The target is the RNA-binding protein KhpA: MTDQDRPDNMQQLVTEIAKALVDDPAAVVVEAQEDDESTVLRLRVAPSDVGKVIGKQGRTARSMRTILSAVSMKHHHRYTLDIIEEDRPGAE

The starting antibody Fv, numbered sequentially along each chain: VH: QVQLVQSGAEVKKPGASVKVSCKAFGYIFTRDPIHWVRQAPGQGLEWVGWINPKSGKTNYAQKFQGRVTMTRDTSISTAYMELSRLRSDDTAVYYCAREDFETKNLGIWGQGTMVTVSS VL: DIQMTQSPSSVSASVGDRVTIACRASESIDDDLNWYQQRPGKAPQLLIYAADLLESGVPSRFSGSGSGTDFTLTINSLQPEDFATYYCQQYKSLPLTFGGGTKLEIK

In silico complex, binder last:
Amino acid sequence: MTDQDRPDNMQQLVTEIAKALVDDPAAVVVEAQEDDESTVLRLRVAPSDVGKVIGKQGRTARSMRTILSAVSMKHHHRYTLDIIEEDRPGAE
Amino acid sequence: QVQLVQSGAEVKKPGASVKVSCKAFGYIFTRDPIHWVRQAPGQGLEWVGWINPKSGKTNYAQKFQGRVTMTRDTSISTAYMELSRLRSDDTAVYYCAREDFETKNLGIWGQGTMVTVSS
Amino acid sequence: DIQMTQSPSSVSASVGDRVTIACRASESIDDDLNWYQQRPGKAPQLLIYAADLLESGVPSRFSGSGSGTDFTLTINSLQPEDFATYYCQQYKSLPLTFGGGTKLEIK
């Protein structure tokens, strides 16, 4: 087992992807909520950047979830992504 | 699990009003808009309008302006659609549906509420 | 309002067939198109969103294509459970509008 296979490696991966997508990388926070068989990665970004991590029709978020699904299969540990937003932009 | 559960079937006379409820389970009710879509017997799907559950803001199809009111009660995670001055051509199944905030699709639908308007 | 025109209005096919359903928008909707399946007596179920993205849990025999005004839903190797009515729906602008539906019947 290497450091690359640990849950904190996936936390760092999502962090770096989000920082690359947003205008305010300093506001990017990823928290891992772990139990025996799964980890939920909770991504928070500046409100103006939420659209950049979700992408048009959720395409960017879907791509990140596809990567996490592939890693989950490799490591026999479920990783899921939850993009945290207190107010939802664009619904109105 | 995530689901929308609607109130039961209604039989109404022309000129009356009907209020259909849609209770949300398994997700944060205020996060996602609720759309209302109807389907007359043997016919296609027709959008009636939507409500933002957080703000209460609405948008209605022009055909229903002045006759429809959409509301919600966030304390019980329930959306409502009220249609007034009913006519026989308002006979339809009325669905509520949740718009996913990431994808904008309507992935979760209520079971539908049959509203029958007859003399 | 953006009008959505589906064709054909019905199609009769056998298990194992490949079926293609067309949907045309009266103006460009980019890729803001959903496809739904509706079985008799049931609510619509989302199959495809963003014109070509398969919803979770939907079999890979379903696929969508197109952008702008012309869109296609394809079902490869038709199964007994696929006999239903199919609707396209644009979400480029309000009011949301649906195609008239395509009823897929067993031959």

All structures and binding outcomes here are computed predictions, untested by experiment.

Q: What is the predicted effect on binding of glutamate in place of light Asp30, asparagine in place of light Asp31 and glutamine in place of light Leu53?

A: Negative. In the parent sequence, light Asp31 forms salt bridges with target Lys56 and Arg59, light Leu53 rests against target Arg59 and Arg62, and light Asp30 only grazes the target. The candidate cannot be placed reliably, so lost charge pairing and packing are only inferred causes. The parent sequence stays.

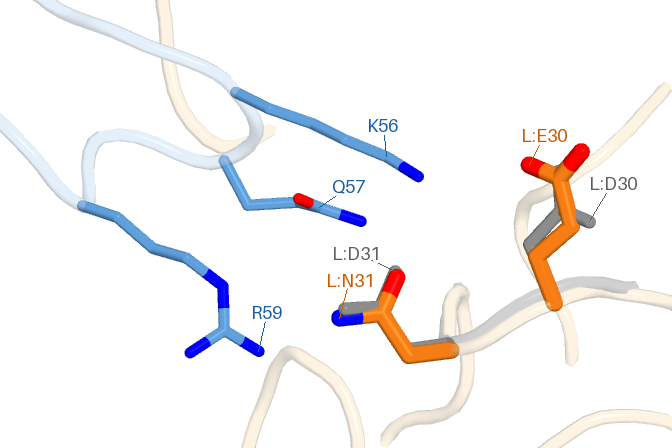
Light Asn31 and Glu30 overlaid on the parent pose near target Lys56, Gln57 and Arg59, with old side chains gray, new ones orange and target residues blue. Each close-up shows one of several predicted models, with close polar atoms joined by dashes; the discussion ignores those that don't recur across predictions.

Q: Is it true that isoleucine in place of heavy Arg31, with tyrosines in place of heavy Phe101 and Thr103, would leave predicted binding unaffected?

A: No, it would drop, and the swaps are discarded. Heavy Arg31 hydrogen-bonds to the backbone of target Ile83, which an isoleucine side chain cannot do. Heavy Phe101 and Thr103 lie against target Ile54 and Gln57, respectively. With no dependable model of the new complex, no single swap can be blamed.

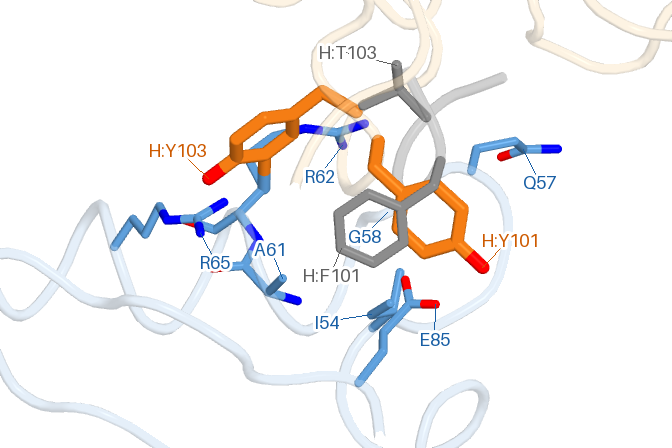
Heavy Tyr103 and Tyr101 with target residues including Ile54, Gln57 and Arg62.

Q: What would you expect from aspartate in place of heavy Ser55, tyrosine in place of heavy Phe101 and glutamate in place of light Asp52?

A: Expect stronger binding, probably. Heavy Tyr101 keeps the ring contact with target Ile54 and adds a hydrogen bond to the backbone of target Ile83, a plausible source of the gain. Light Glu52 preserves the salt bridge to target Arg59, while heavy position 55 has no lasting contact either way. All three swaps enter the parent sequence.

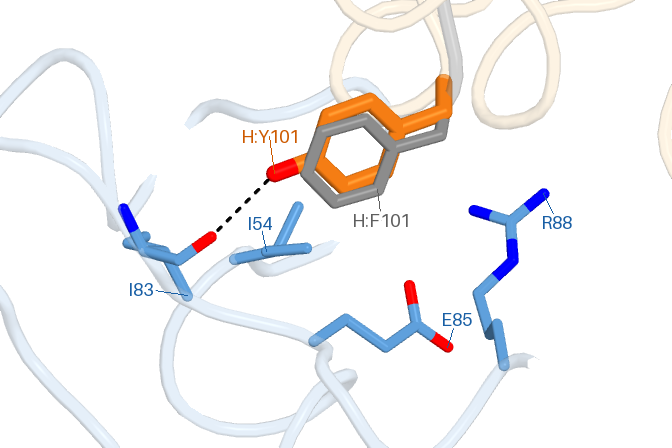
Heavy Tyr101 in place of phenylalanine, with target Ile54, Ile83, Glu85 and Arg88.

Q: What is the predicted effect on binding of glutamine in place of heavy Arg31, methionine in place of heavy Tyr101 and aspartate in place of light Leu53?

A: Strongly negative, so the parent sequence stands. The candidate's placement is uncertain, but glutamine cannot keep the salt bridge that heavy Arg31 now makes with target Asp82, and methionine lacks tyrosine's ring and hydroxyl. Aspartate might seem suited to target Arg59 and Arg62, yet arginine also has a hydrocarbon stalk, which leucine may cover better.

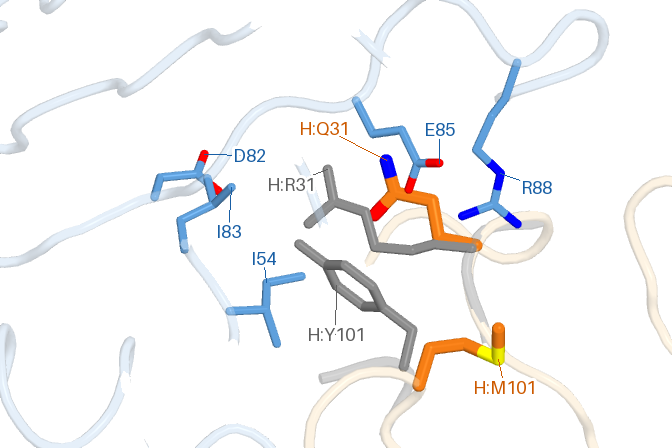
Heavy Met101 and Gln31 overlaid on the parent pose, with target Ile54, Asp82, Ile83, Glu85 and Arg88.

Q: Is it true that isoleucine in place of heavy Phe29, aspartate in place of heavy Lys54 and tyrosine in place of light Leu53 would leave predicted binding unaffected?

A: No, it would fall sharply, and the candidate is set aside. No trustworthy bound structure emerges. Tyrosine may be too bulky for leucine's spot against target Arg59 and Arg62. Heavy Lys54 brushes target Asp87, so reversing its charge could bring repulsion. Heavy Phe29 has no persistent target contact, though it may support its loop.

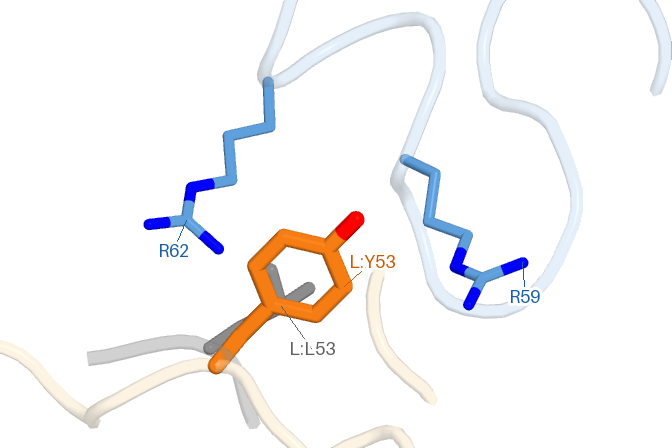
Light Tyr53 in place of leucine, with target Arg59 and Arg62.

Q: What would you expect from alanine in place of heavy Asp100, isoleucine in place of heavy Tyr101 and serine in place of heavy Asn105?

A: Expect much weaker binding, and no change to the parent sequence. Of these residues, only heavy Tyr101 steadily engages the target, at Ile54 and the Ile83 backbone. Isoleucine offers neither a flat ring nor a hydroxyl, and the other swaps may disturb the loop. Both ideas are inferences, since the new contacts are unresolved.

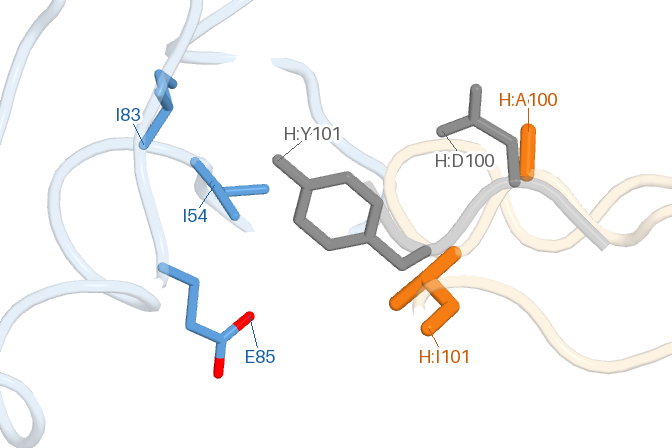
Heavy Ile101 and Ala100 overlaid on the parent pose, with target Ile54, Ile83 and Glu85.

Q: What is the predicted effect on binding of threonine in place of heavy Ile28 and histidine in place of light Tyr91?

A: Positive. Light His91 keeps a hydrogen bond to target Gln57 and also nestles against it, suggesting a closer fit. Heavy position 28 stays out of steady contact. Elsewhere, heavy Arg31 and Lys54 gain hydrogen bonds to the target backbone at Ile83 and Glu86, respectively. Both swaps carry forward.

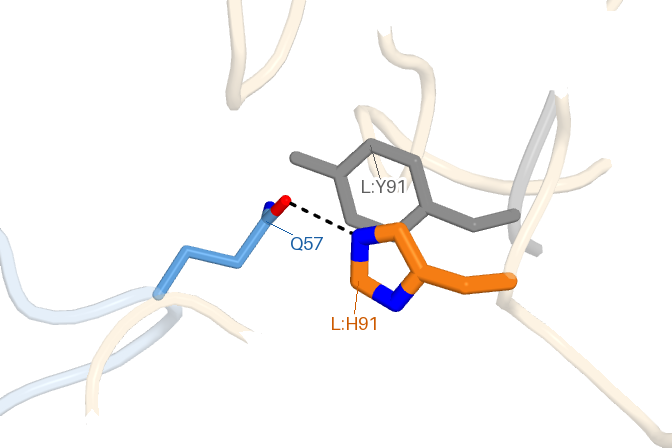
Light His91 in place of tyrosine, with target Gln57.

Q: Is it true that tyrosine in place of heavy Pro33, arginine in place of heavy Glu99 and lysine in place of light His91 would leave predicted binding unaffected?

A: No, it would rise, and all three swaps are kept. Light Lys91 touches and hydrogen-bonds to target Gln57, as histidine does. Neither heavy position engages the target consistently, and the backbone of light Ala50 loses its hydrogen bond to target Arg59. The contacts do not explain this gain.

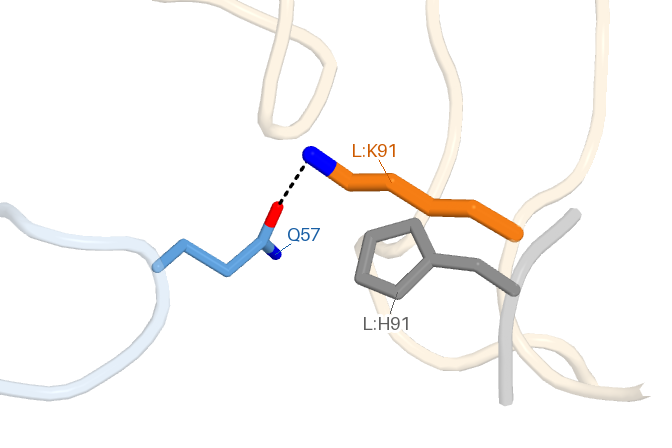
Light Lys91 in place of histidine, with target Gln57.

Q: What would you expect from threonine in place of light Asp32 and isoleucine in place of light Tyr49?

A: Expect far weaker binding. The hydrogen bonds from light Asp32 to target Gln57 and from light Tyr49 to target Arg62 both disappear: threonine only skims the target, and isoleucine has no polar group to offer. Target Gln57 also loses its packing with light Ala50 and its hydrogen bond with light Lys91, suggesting an interdependent network. Heavy Tyr101 regains its bond to the target Ile83 backbone, but the parent sequence stays.

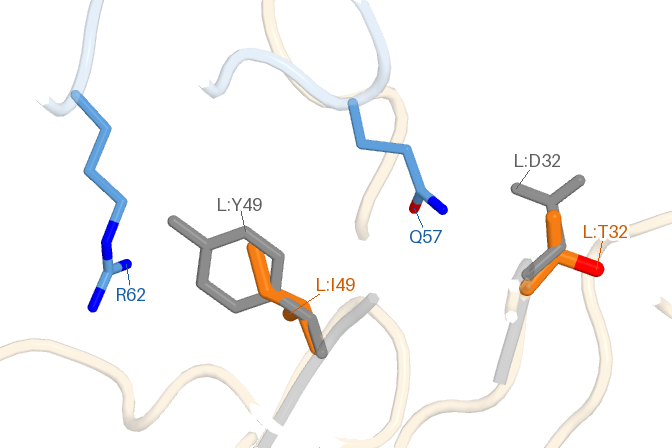
Light Ile49 and Thr32 with target Gln57 and Arg62.

Q: What is the predicted effect on binding of tryptophan in place of heavy Tyr101 and glutamate in place of light Leu94?

A: Positive. In the parent sequence, heavy Tyr101 leans on target Ile54 and hydrogen-bonds to target Glu85. Tryptophan gives up that bond but spreads across target Val50, Ile54, Ile83, Glu85 and Arg88. Broader coverage of this partly hydrophobic patch probably explains the gain, as light position 94 makes no stable contact before or after. Both swaps are adopted.

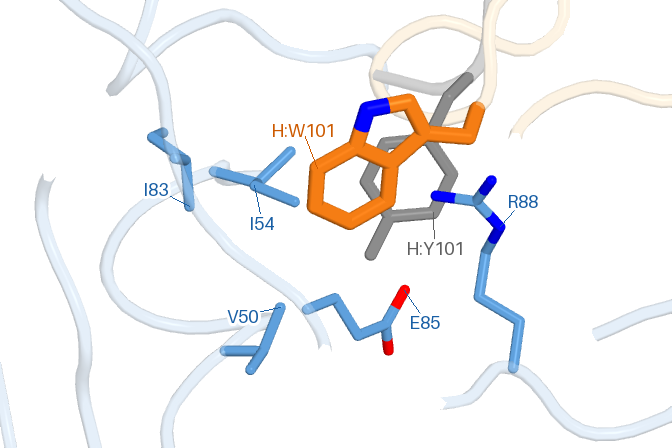
Heavy Trp101 in place of tyrosine, with target Val50, Ile54, Ile83, Glu85 and Arg88.

Q: Is it true that phenylalanines in place of heavy Arg31 and light Leu53, with proline in place of heavy Asp32, would leave predicted binding unaffected?

A: No, it would drop steeply, and none is kept. Heavy Arg31 pairs with target Asp82, bonds to the Ile83 backbone and lies along Arg88 despite their like charges. Phenylalanine cannot supply those polar side-chain bonds. Proline may distort the loop, and a ring at light position 53 may crowd the target arginines, though the candidate has no clear docking position to check.

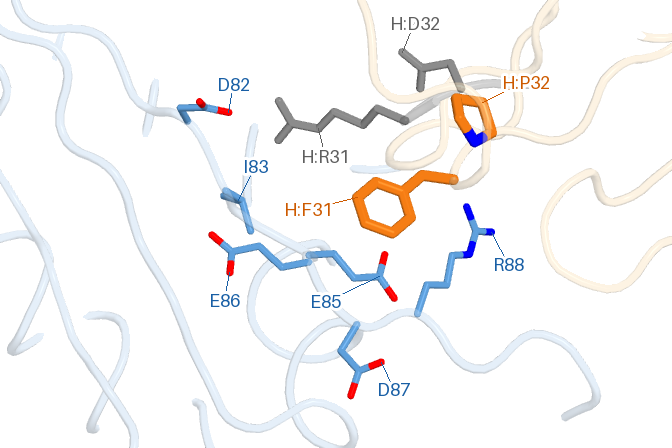
Heavy Phe31 and Pro32 with target residues including Asp82, Ile83 and Arg88.

Q: What would you expect from tyrosine in place of heavy Trp101 and aspartate in place of heavy Glu102?

A: Expect much weaker binding, so the parent sequence holds. Tyrosine hydrogen-bonds to target Glu85 and reaches Pro89, but leaves target Val50 and Ile83 uncovered. Heavy Asp102 retains the contact with target Ile54 and the salt bridge to Arg65, adding a backbone bond to target Gly58. Lost hydrophobic packing seems the likelier cause, although the shorter acid may contribute.

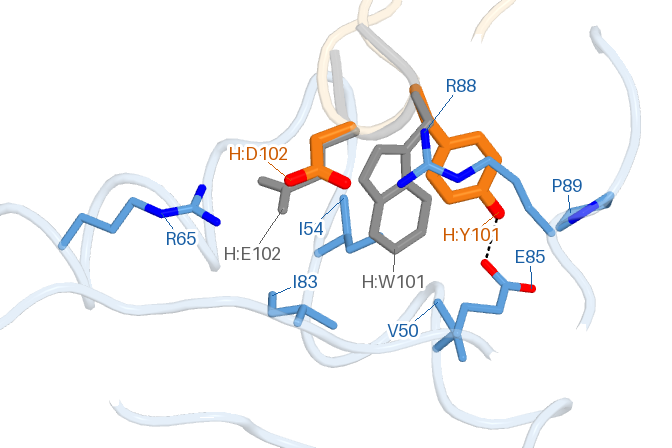
Heavy Tyr101 and Asp102 with target residues including Val50, Ile54, Arg65 and Ile83.

Q: What is the predicted effect on binding of serine in place of light Ala50, aspartate in place of light Leu53 and tryptophan in place of light Leu54?

A: Strongly negative, and the swaps are dropped. Light Ala50 sits against target Gln57, light Leu53 against target Arg59 and Arg62, and light Leu54 bonds to that same Arg62 through its backbone. No convincing complex is modelled, but polar replacements may spoil the packing, and tryptophan may shift the loop.

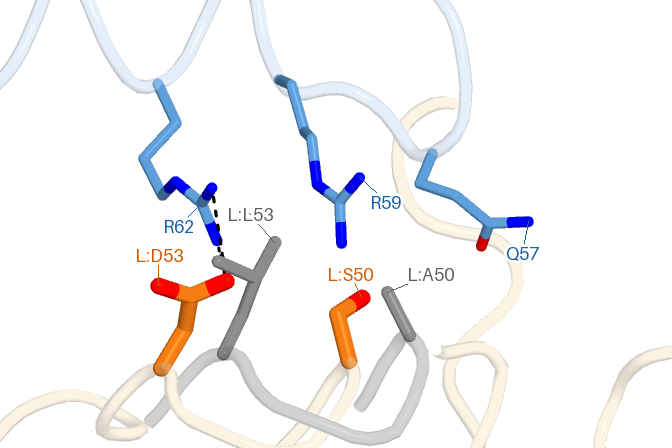
Light Asp53 and Ser50 with target Gln57, Arg59 and Arg62.

Q: Is it true that asparagine in place of heavy Thr103 and glutamine in place of light Leu53 would leave predicted binding unaffected?

A: No, it would fall a long way, and the parent sequence remains. Both swaps put amides at packing positions: heavy Thr103 meets target Gln57, and light Leu53 meets target Arg59 and Arg62. Reduced nonpolar contact is a reasonable guess, though where the candidate sits is unclear.

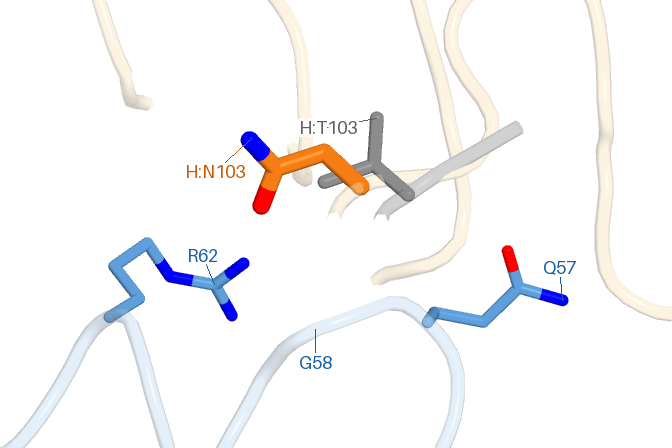
Heavy Asn103 in place of threonine, with target Gln57, Gly58 and Arg62.

Q: What would you expect from phenylalanine in place of heavy Arg31 and glutamine in place of light Ala50?

A: Expect far weaker binding, with neither swap retained. Phenylalanine removes the charge that pairs with target Asp82, while glutamine may overfill alanine's space beside target Gln57. The modelled arrangement is too doubtful to separate these effects.

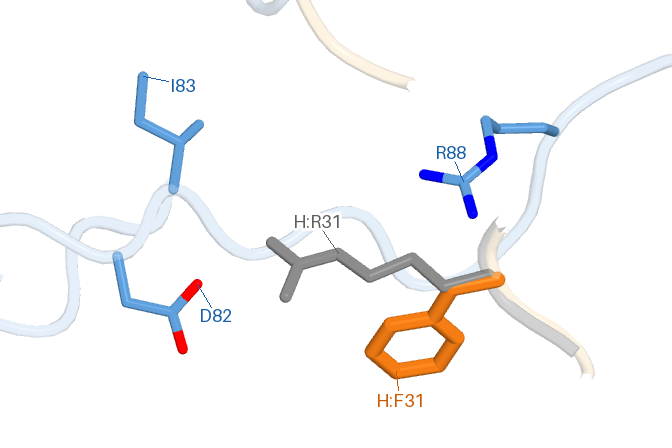
Heavy Phe31 overlaid on the parent pose, with target Asp82, Ile83 and Arg88.

The best design overall is the candidate that introduces heavy Trp101 and light Glu94: VH: QVQLVQSGAEVKKPGASVKVSCKAFGYTFTRDYIHWVRQAPGQGLEWVGWINPKDGKTNYAQKFQGRVTMTRDTSISTAYMELSRLRSDDTAVYYCARRDWETKNLGIWGQGTMVTVSS VL: DIQMTQSPSSVSASVGDRVTIACRASESIDDDLNWYQQRPGKAPQLLIYAAELLESGVPSRFSGSGSGTDFTLTINSLQPEDFATYYCQQKKSEPLTFGGGTKLEIK

It also carries heavy Thr28, Tyr33, Asp55 and Arg99, and light Glu52 and Lys91. Its interface is confidently modelled and predicted to be far better than the starting one.

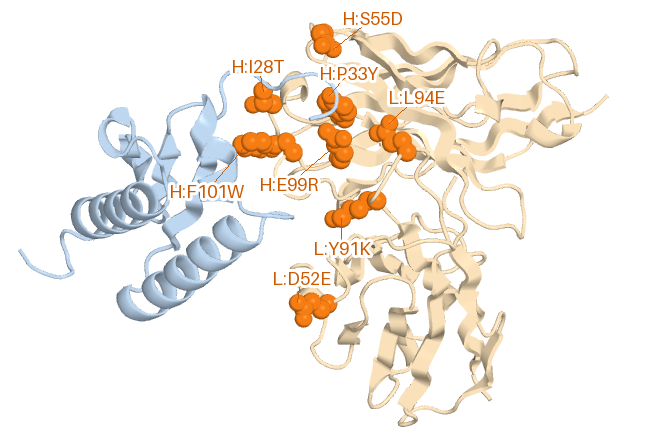
The final complex, with the target pale blue, the binder pale orange and side chains that differ from the start as orange spheres.

On the heavy chain, the predictions favor a broad aromatic at position 101, preferably tryptophan, over target Val50, Ile54 and Ile83. They also favor keeping Arg31 for target Asp82 and the Ile83 backbone, Glu102 for target Arg65, and Thr103 against target Gln57.

On the light chain, they favor acids at positions 31 and 52 facing the basic patch of target Lys56 and Arg59. Target Gln57 suits hydrogen-bonding partners such as light Asp32 and Lys91, with small Ala50 alongside, while target Arg62 suits light Tyr49, Leu53 and the Leu54 backbone.

The predictions disfavor uncharged replacements for heavy Arg31, nonaromatic residues at heavy position 101, polar or aromatic replacements for light Leu53, and loss of the hydrogen bonds at light positions 32 and 49. Every candidate combines swaps, so each single-position preference remains an inference.